A phenylalanine juts from a helix of a two-component system response regulator from Termititenax. With its hydrophobic neighbors, an adjoining loop and the start of another helix, it forms the site where our binder, a nanobody, meets this target.

The target sequence: MAHKIFIIDDEKSILFLSKAILVTAGYSVSTESDSTRAYQAVLNAKPDLILMDIAMPEVNGIELARNIRANPTLKDTHIFALTGMPELINEHNRIYFEKIIIKPFHMDSLLAELKNFFAGQIVAAYAEKK

The starting nanobody: QVQLVESGGGLVQAGGSLRLSCAASGYTSSIYLVGWFRQAPGKEREGVAAMLMKTGETLYADSVKGRFTISRDKGKNTVYLQMDSLKPEDTATYYCAALIETPDGGLSFQWGQGTQVTVSS

Computed backbone of the complex, before any changes:
Amino acid sequence: MAHKIFIIDDEKSILFLSKAILVTAGYSVSTESDSTRAYQAVLNAKPDLILMDIAMPEVNGIELARNIRANPTLKDTHIFALTGMPELINEHNRIYFEKIIIKPFHMDSLLAELKNFFAGQIVAAYAEKK
Amino acid sequence: QVQLVESGGGLVQAGGSLRLSCAASGYTSSIYLVGWFRQAPGKEREGVAAMLMKTGETLYADSVKGRFTISRDKGKNTVYLQMDSLKPEDTATYYCAALIETPDGGLSFQWGQGTQVTVSS
Repeated sequence: MAHKIFIIDDEKSILFLSKAILVTAGYSVSTESDSTRAYQAVLNAKPDLILMDIAMPEVNGIELARNIRANPTLKDTHIFALTGMPELINEHNRIYFEKIIIKPFHMDSLLAELKNFFAGQIVAAYAEKK
Repeated sequence: QVQLVESGGGLVQAGGSLRLSCAASGYTSSIYLVGWFRQAPGKEREGVAAMLMKTGETLYADSVKGRFTISRDKGKNTVYLQMDSLKPEDTATYYCAALIETPDGGLSFQWGQGTQVTVSS
């Protein structure tokens, strides 16, 4: 099964193009552009990883990440923050995120980060099967 | 800097075909991906098709799958959208867009000016 990535960003054009890149890289991708619907959409999809834009209108990504971390049915869902406003991340809310990726970033670097993240998950699972 | 110019729009009857062109100029080696978008009056702009420029791999919106084909010439400066079996609901202004990787690692969109496609019933 392909790893499931959920992308949350209020710009629909960004979502379409990001989905194109990740799908062709072999991931299963869902997207949500409406921050007020994002929590329920994530709960329904139960993705392996969320790529989350922090600076969204209406519901900011910090608040969304906190709600996701508080739900035990999503305990295996990891979150990468994507942000051009790293000052929104502090010592109290950093714990919600597996990784913080600061815009601007190279797309090849993001793809490498994703590959390394999921490779680490596979290695851990294999070691536990002994 | 990258500039994008669309052409090939026009009036066509339902069931007909059109081929749109997106000519890119400037620092075209910085283009990571080219996409086609469309916007009908009073509606949000929506993604139609995309191609990764390094690999040629493609993605399509469900509403156009099997009818539209994105392609490029071997020179890589022109990307095409072949639109077959056109329907009145395909009527829109069509835009090409490029996702451009800047030297500092940033990403930015560059949009073309758009070309009108009108499909009559």

All structures and binding effects here are predicted by computer rather than measured at the bench. Residues are numbered sequentially along each chain, not by an antibody scheme. Each mutant is built from, and compared with, the best design so far: the incumbent.

The binder's Tyr32, in CDR1, rests against the target's Ile21 and Met107, while its Ala50, in CDR2, meets target Phe16. Would the nanobody bind better or worse after Y32W + A50R? Far worse, by prediction. The mutant has no reliable docked position, so neither replacement can be singled out.

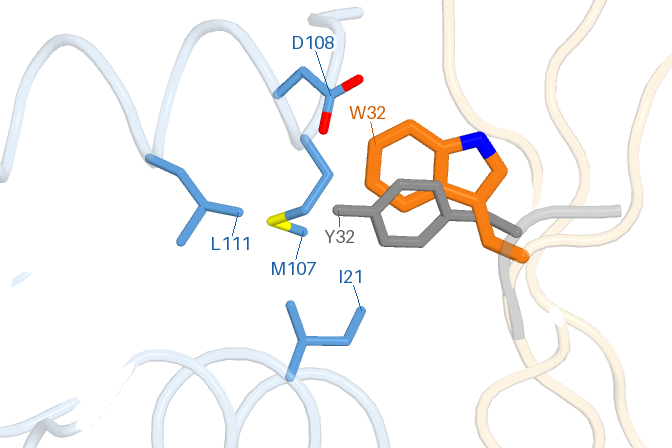
Y32W, with the old side chain in gray, the new one in orange, and target Ile21, Met107, Asp108 and Leu111 in blue. Dashes in these pictures mark polar contacts in a single prediction; the text goes by what most predictions agree on, which may be fewer bonds.

Does Y32R, replacing only that tyrosine against target Ile21 and Met107, enhance binding? No, it reduces predicted binding. Again no convincing complex emerges. This hydrophobic patch plausibly suits a tyrosine ring better than a charged chain.

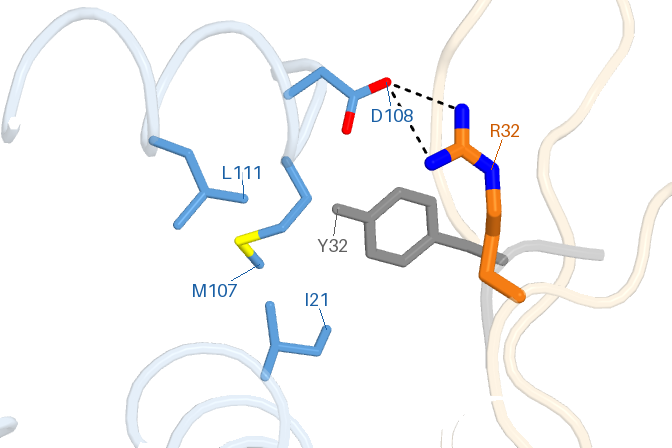
Y32R beside target Ile21, Met107, Asp108 and Leu111.

In the binder's CDR3, Thr102 makes no lasting contact with the target. Is T102Y an improvement? Yes, a large predicted improvement, and it becomes the incumbent. The tyrosine only grazes target His106, but its neighbors change partners. Binder Glu101 trades its hydrogen bond to target His106 for one to the backbone of target Met107, and the backbone of binder Pro103 now bonds to that histidine. The ring may work indirectly, by shaping the loop.

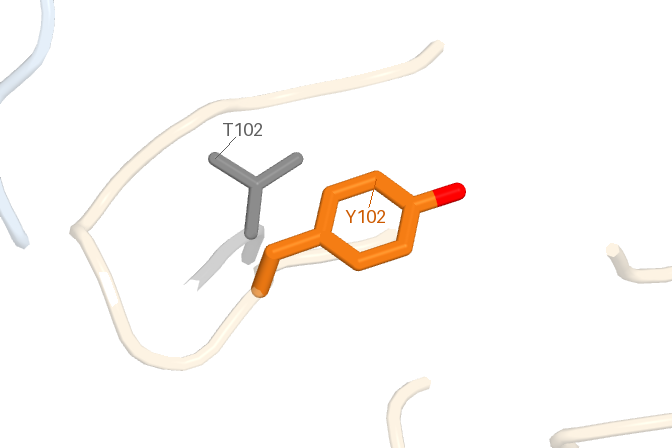
T102Y, with no target residue near enough to draw.

Y102F removes the hydroxyl from the ring that grazes target His106. Is binding impaired? No, it is predicted to be preserved, and the incumbent keeps Tyr102. Phenylalanine brushes the histidine just as lightly, suggesting that the hydroxyl is dispensable.

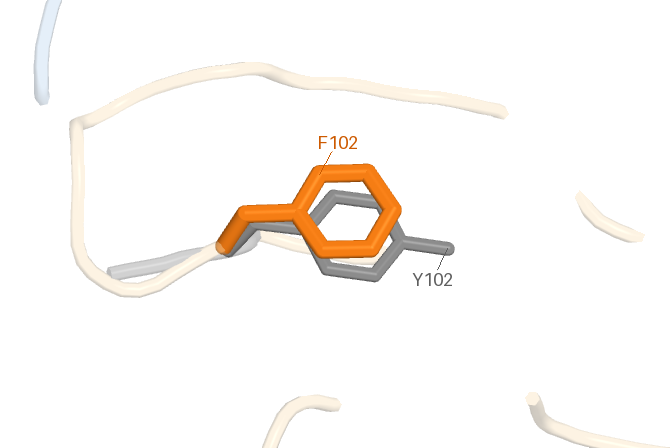
Y102F, with no target residue within drawing range.

The binder's Glu57, in CDR2, leans on target Thr24. Does E57T + Y102N, which also replaces the ring near target His106, weaken the interaction? Yes, the modelled interaction weakens greatly. Both new residues keep those contacts, and binder Ala50 settles against target Phe16, but binder Pro103 loses its hydrogen bond. That fits the idea that an aromatic ring organizes CDR3, although E57T may share the blame.

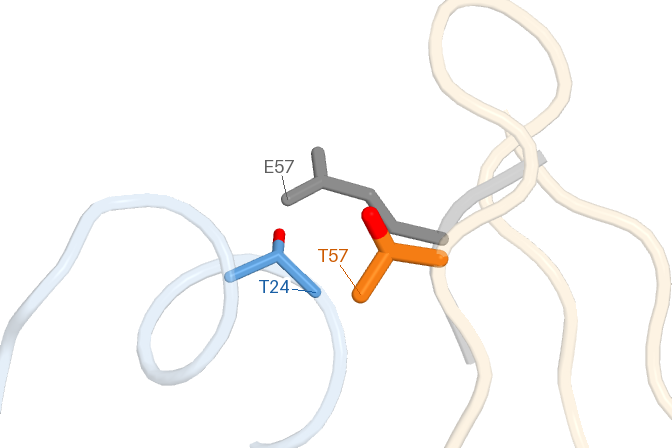
E57T next to target Thr24.

Gly106 in the binder's CDR3 just reaches target Pro104. Would binding be better or worse after G106F? Neither, it is expected to be similar, so the incumbent stays. Even this large ring only skims the proline, apparently adding little useful surface.

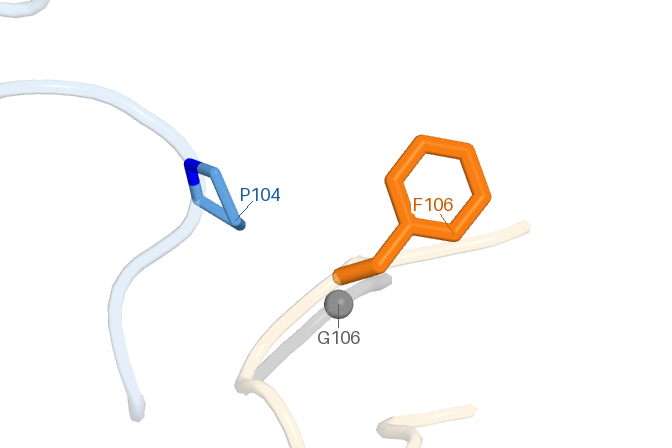
G106F near target Pro104.

Next door, binder Gly105 lightly touches the target's Pro104, Phe105 and His106. Does G105Y + G106R, replacing both glycines along this target loop, enhance binding? No, computed binding drops. The tyrosine packs against target His106 and the arginine against target Pro104. Binder Glu101 regains its hydrogen bond to the histidine, while binder Pro103 loses its own. Glycine permits backbone shapes that other residues resist, and the loop may need that freedom.

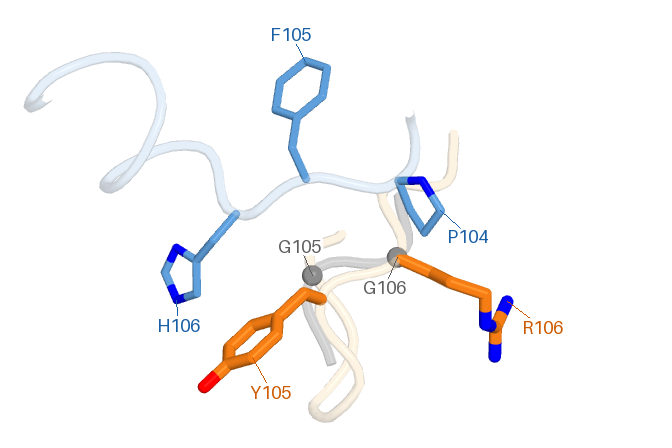
G105Y + G106R alongside target Pro104, Phe105 and His106.

The binder's Leu33, in CDR1, lies against target Leu17 and Ile21, while its Ser108, in CDR3, has no consistent partner. Is L33I + S108K an improvement over the incumbent? Yes, predicted binding improves, and both replacements carry forward. Isoleucine keeps the same hydrophobic partners, and lysine finds no steady contact. Binder Tyr32 now meets target Asp108, while binder Leu59 leaves target Lys19. Isoleucine's branching may adjust CDR1 favorably, but the credit cannot be divided.

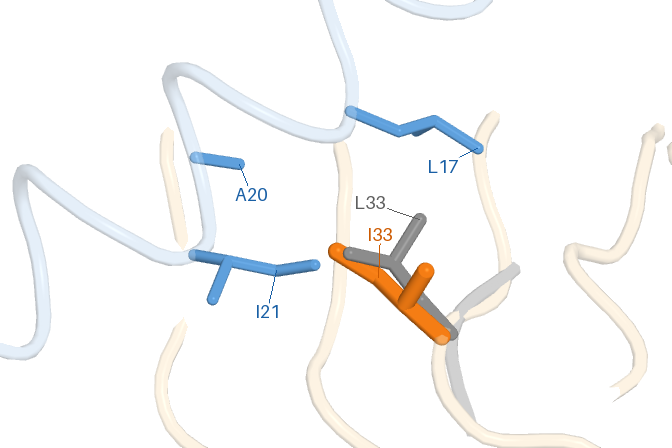
L33I facing target Leu17, Ala20 and Ile21.

Binder Gly106 still sits at the fringe of target Pro104. Is binding impaired by G106R alone? No, it is preserved in the prediction, and the incumbent stands. Arginine lies against the proline, while binder Tyr32 loses its packing with target Asp108. This points to G105Y as the likelier problem in the earlier pair, though the background has since changed.

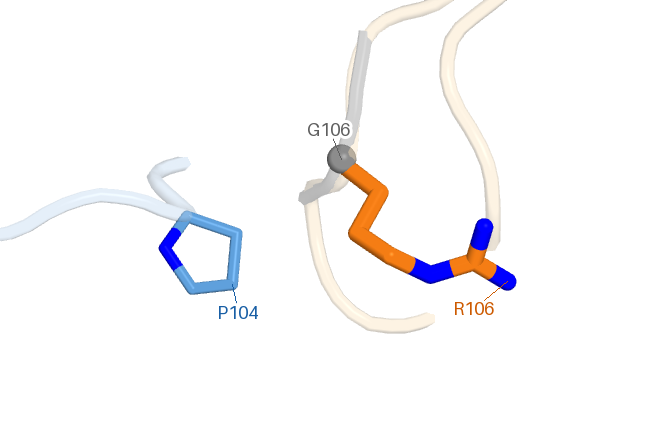
G106R beside target Pro104.

Phe109, in the binder's CDR3, covers the target's Ser13, Ile14 and Leu17. Does F109L weaken the interaction? No, the modelled interaction tightens, making this mutant the incumbent. Leucine retains only the packing against target Ile14. Perhaps it fits more comfortably, but the contacts alone do not explain the gain.

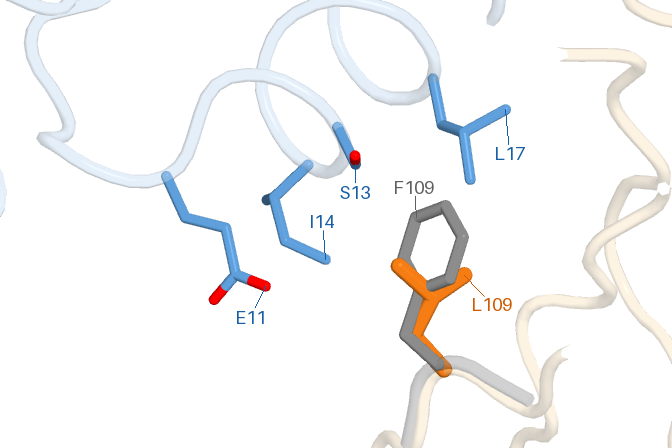
F109L with target Glu11, Ser13, Ile14 and Leu17.

The binder's Leu52, in CDR2, loosely borders target Ala20, Ile21 and Thr24. Would the nanobody bind better or worse after L52F? Much worse, the prediction says. Phenylalanine presses against those same residues and binder Leu99 reaches target Leu17, but a hydrogen bond from binder Tyr32 to target Asp108 disappears. A rigid ring may fill this space at the cost of disturbing the fit nearby.

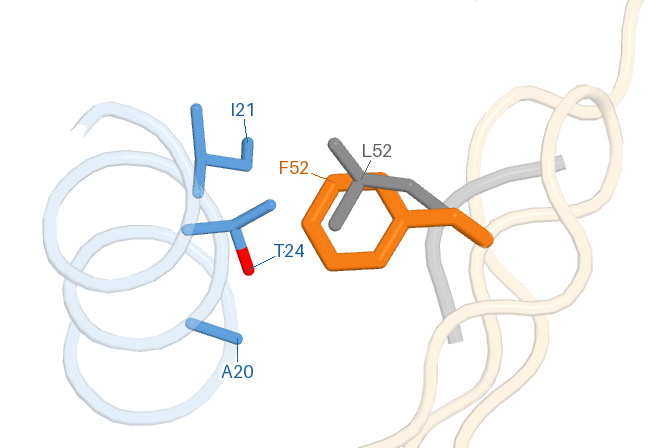
L52F opposite target Ala20, Ile21 and Thr24.

Does L52R, at that same loose contact with the target helix, enhance binding? No, predicted binding is essentially unaltered, and leucine stays. Arginine forms a hydrogen bond to target Thr24. Being long but flexible, it may adapt where phenylalanine cannot, with the new bond perhaps just repaying the cost of shedding water.

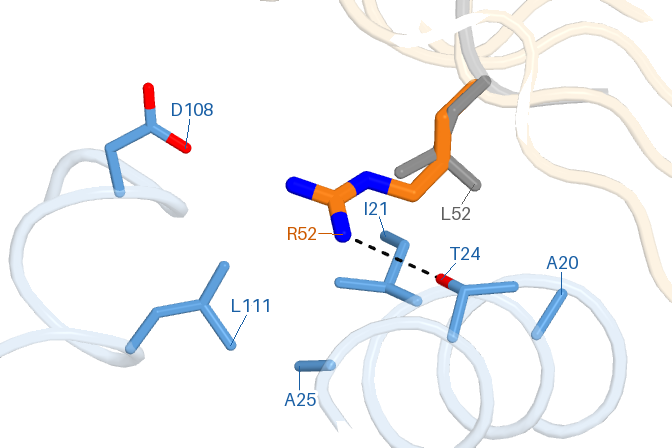
L52R among target Ala20, Ile21, Thr24, Ala25, Asp108 and Leu111.

The binder's Gly35, in CDR1, is in faint contact with target Leu17, as is its Leu107, in CDR3, with target Met107. Is G35Q + L107Y an improvement? No, it is a large predicted step backward, with no trustworthy binding arrangement. Both replacements add bulk and polarity near hydrophobic side chains, so either could be responsible.

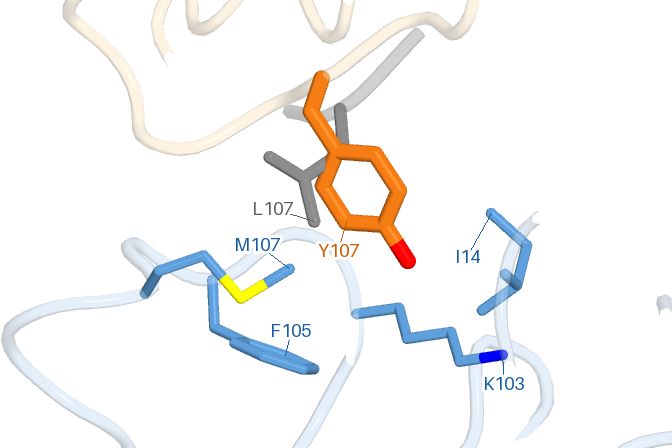
L107Y near target Ile14, Lys103, Phe105 and Met107.

Asp104, in the binder's CDR3, skirts target Pro104 and His106. Is binding impaired by D104N? No, it is expected to hold steady, leaving the incumbent in place. Asparagine makes the same glancing contacts, so the negative charge seems unimportant here.

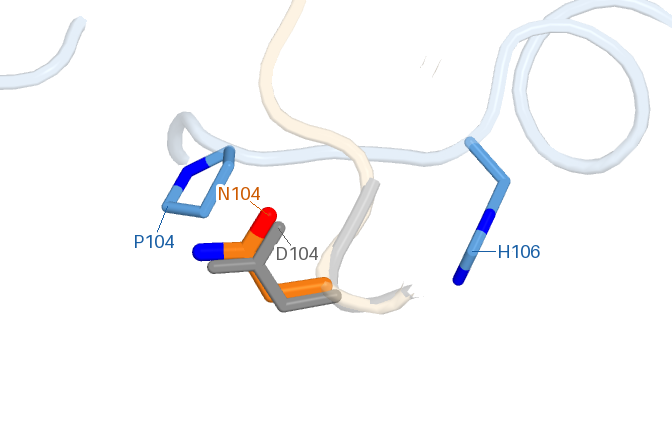
D104N beside target Pro104 and His106.

In the incumbent, Ala50 sits lightly against target Phe16, Leu17 and Ala20, and the backbone of binder Pro103 bonds to target His106. Does A50Y + P103S weaken the interaction? Yes, the computed interaction weakens sharply. Tyrosine packs against the same helix residues, and serine keeps the backbone bond. Binder Leu109 gains contact with target Ser13, but binder Leu59 comes off target Phe16. The tyrosine may crowd the helix, or losing proline may loosen CDR3; this mutant cannot separate the two.

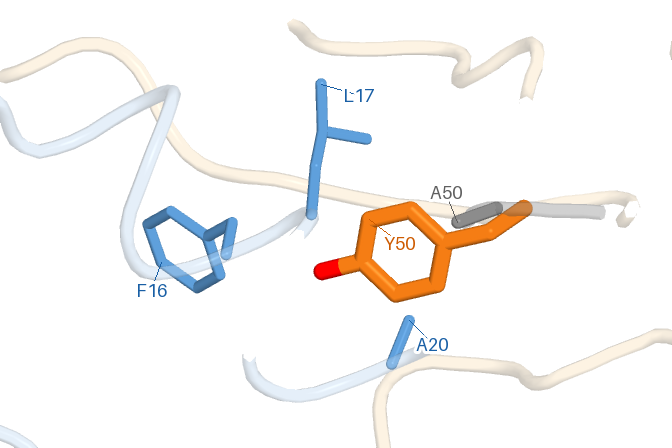
A50Y facing target Phe16, Leu17 and Ala20.

G106D puts a negative charge where the binder's glycine brushes target Pro104. Would binding be better or worse? Neither, it is predicted to be similar, and glycine stays. Aspartate hardly meets the proline. With aromatic, positive and negative side chains all tolerated, this position probably faces mostly solvent.

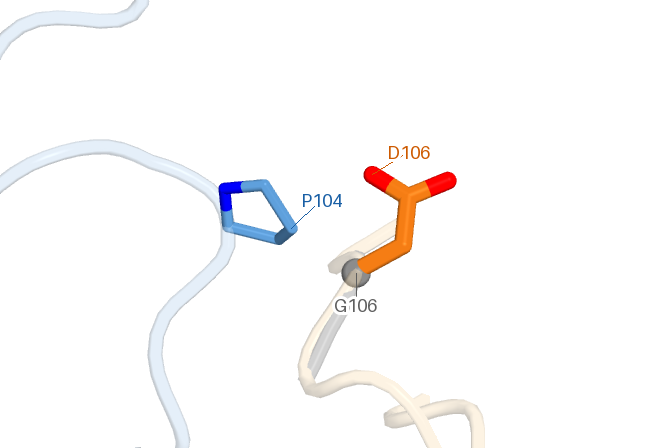
G106D next to target Pro104.

The best design overall carries L33I + T102Y + S108K + F109L. It is predicted to bind far better than the starting nanobody, and its interface is modelled with confidence.

Its sequence: QVQLVESGGGLVQAGGSLRLSCAASGYTSSIYIVGWFRQAPGKEREGVAAMLMKTGETLYADSVKGRFTISRDKGKNTVYLQMDSLKPEDTATYYCAALIEYPDGGLKLQWGQGTQVTVSS

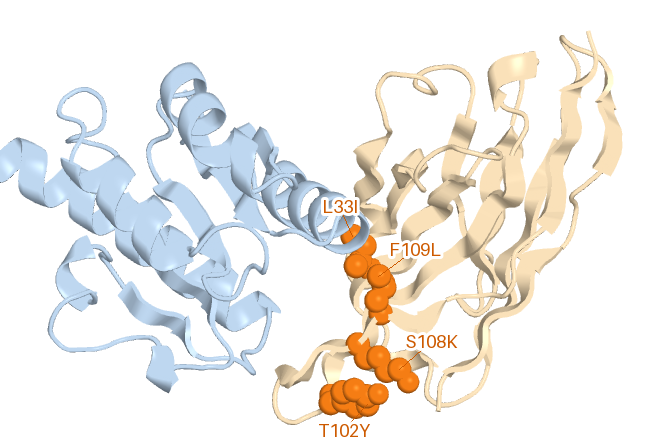
The final complex, with the target in pale blue, the binder in pale orange, and side chains that differ from the start as orange spheres.

So what does this target want? Along its helices, the predictions favor a well-fitted hydrophobic surface. Binder Ile33 covers target Leu17 and Ile21, and binder Phe37 and Leu59 meet target Phe16. Binder Tyr32 packs against target Ile21 and Met107 while hydrogen bonding to target Asp108. At binder position 109, leucine is preferred to phenylalanine against target Ile14. Around this core, binder Glu44 forms a salt bridge with target Lys12, and the binder's Trp111 and Glu57 rest on the target's Ser13 and Thr24, respectively.

In CDR3, the predictions favor an aromatic residue at position 102, with Glu101 bonding to the backbone of target Met107 and the Pro103 backbone to target His106. Binder position 106 accepts varied side chains, and 104 takes aspartate or asparagine. The predictions argue against arginine at binder position 32, phenylalanine at 52 and probably tyrosine at 105. Larger residues at binder positions 35, 50 and 107 are also suspect, though tried only in paired replacements. Above all, they discourage adding bulk merely for extra contact, especially where it costs an existing hydrogen bond.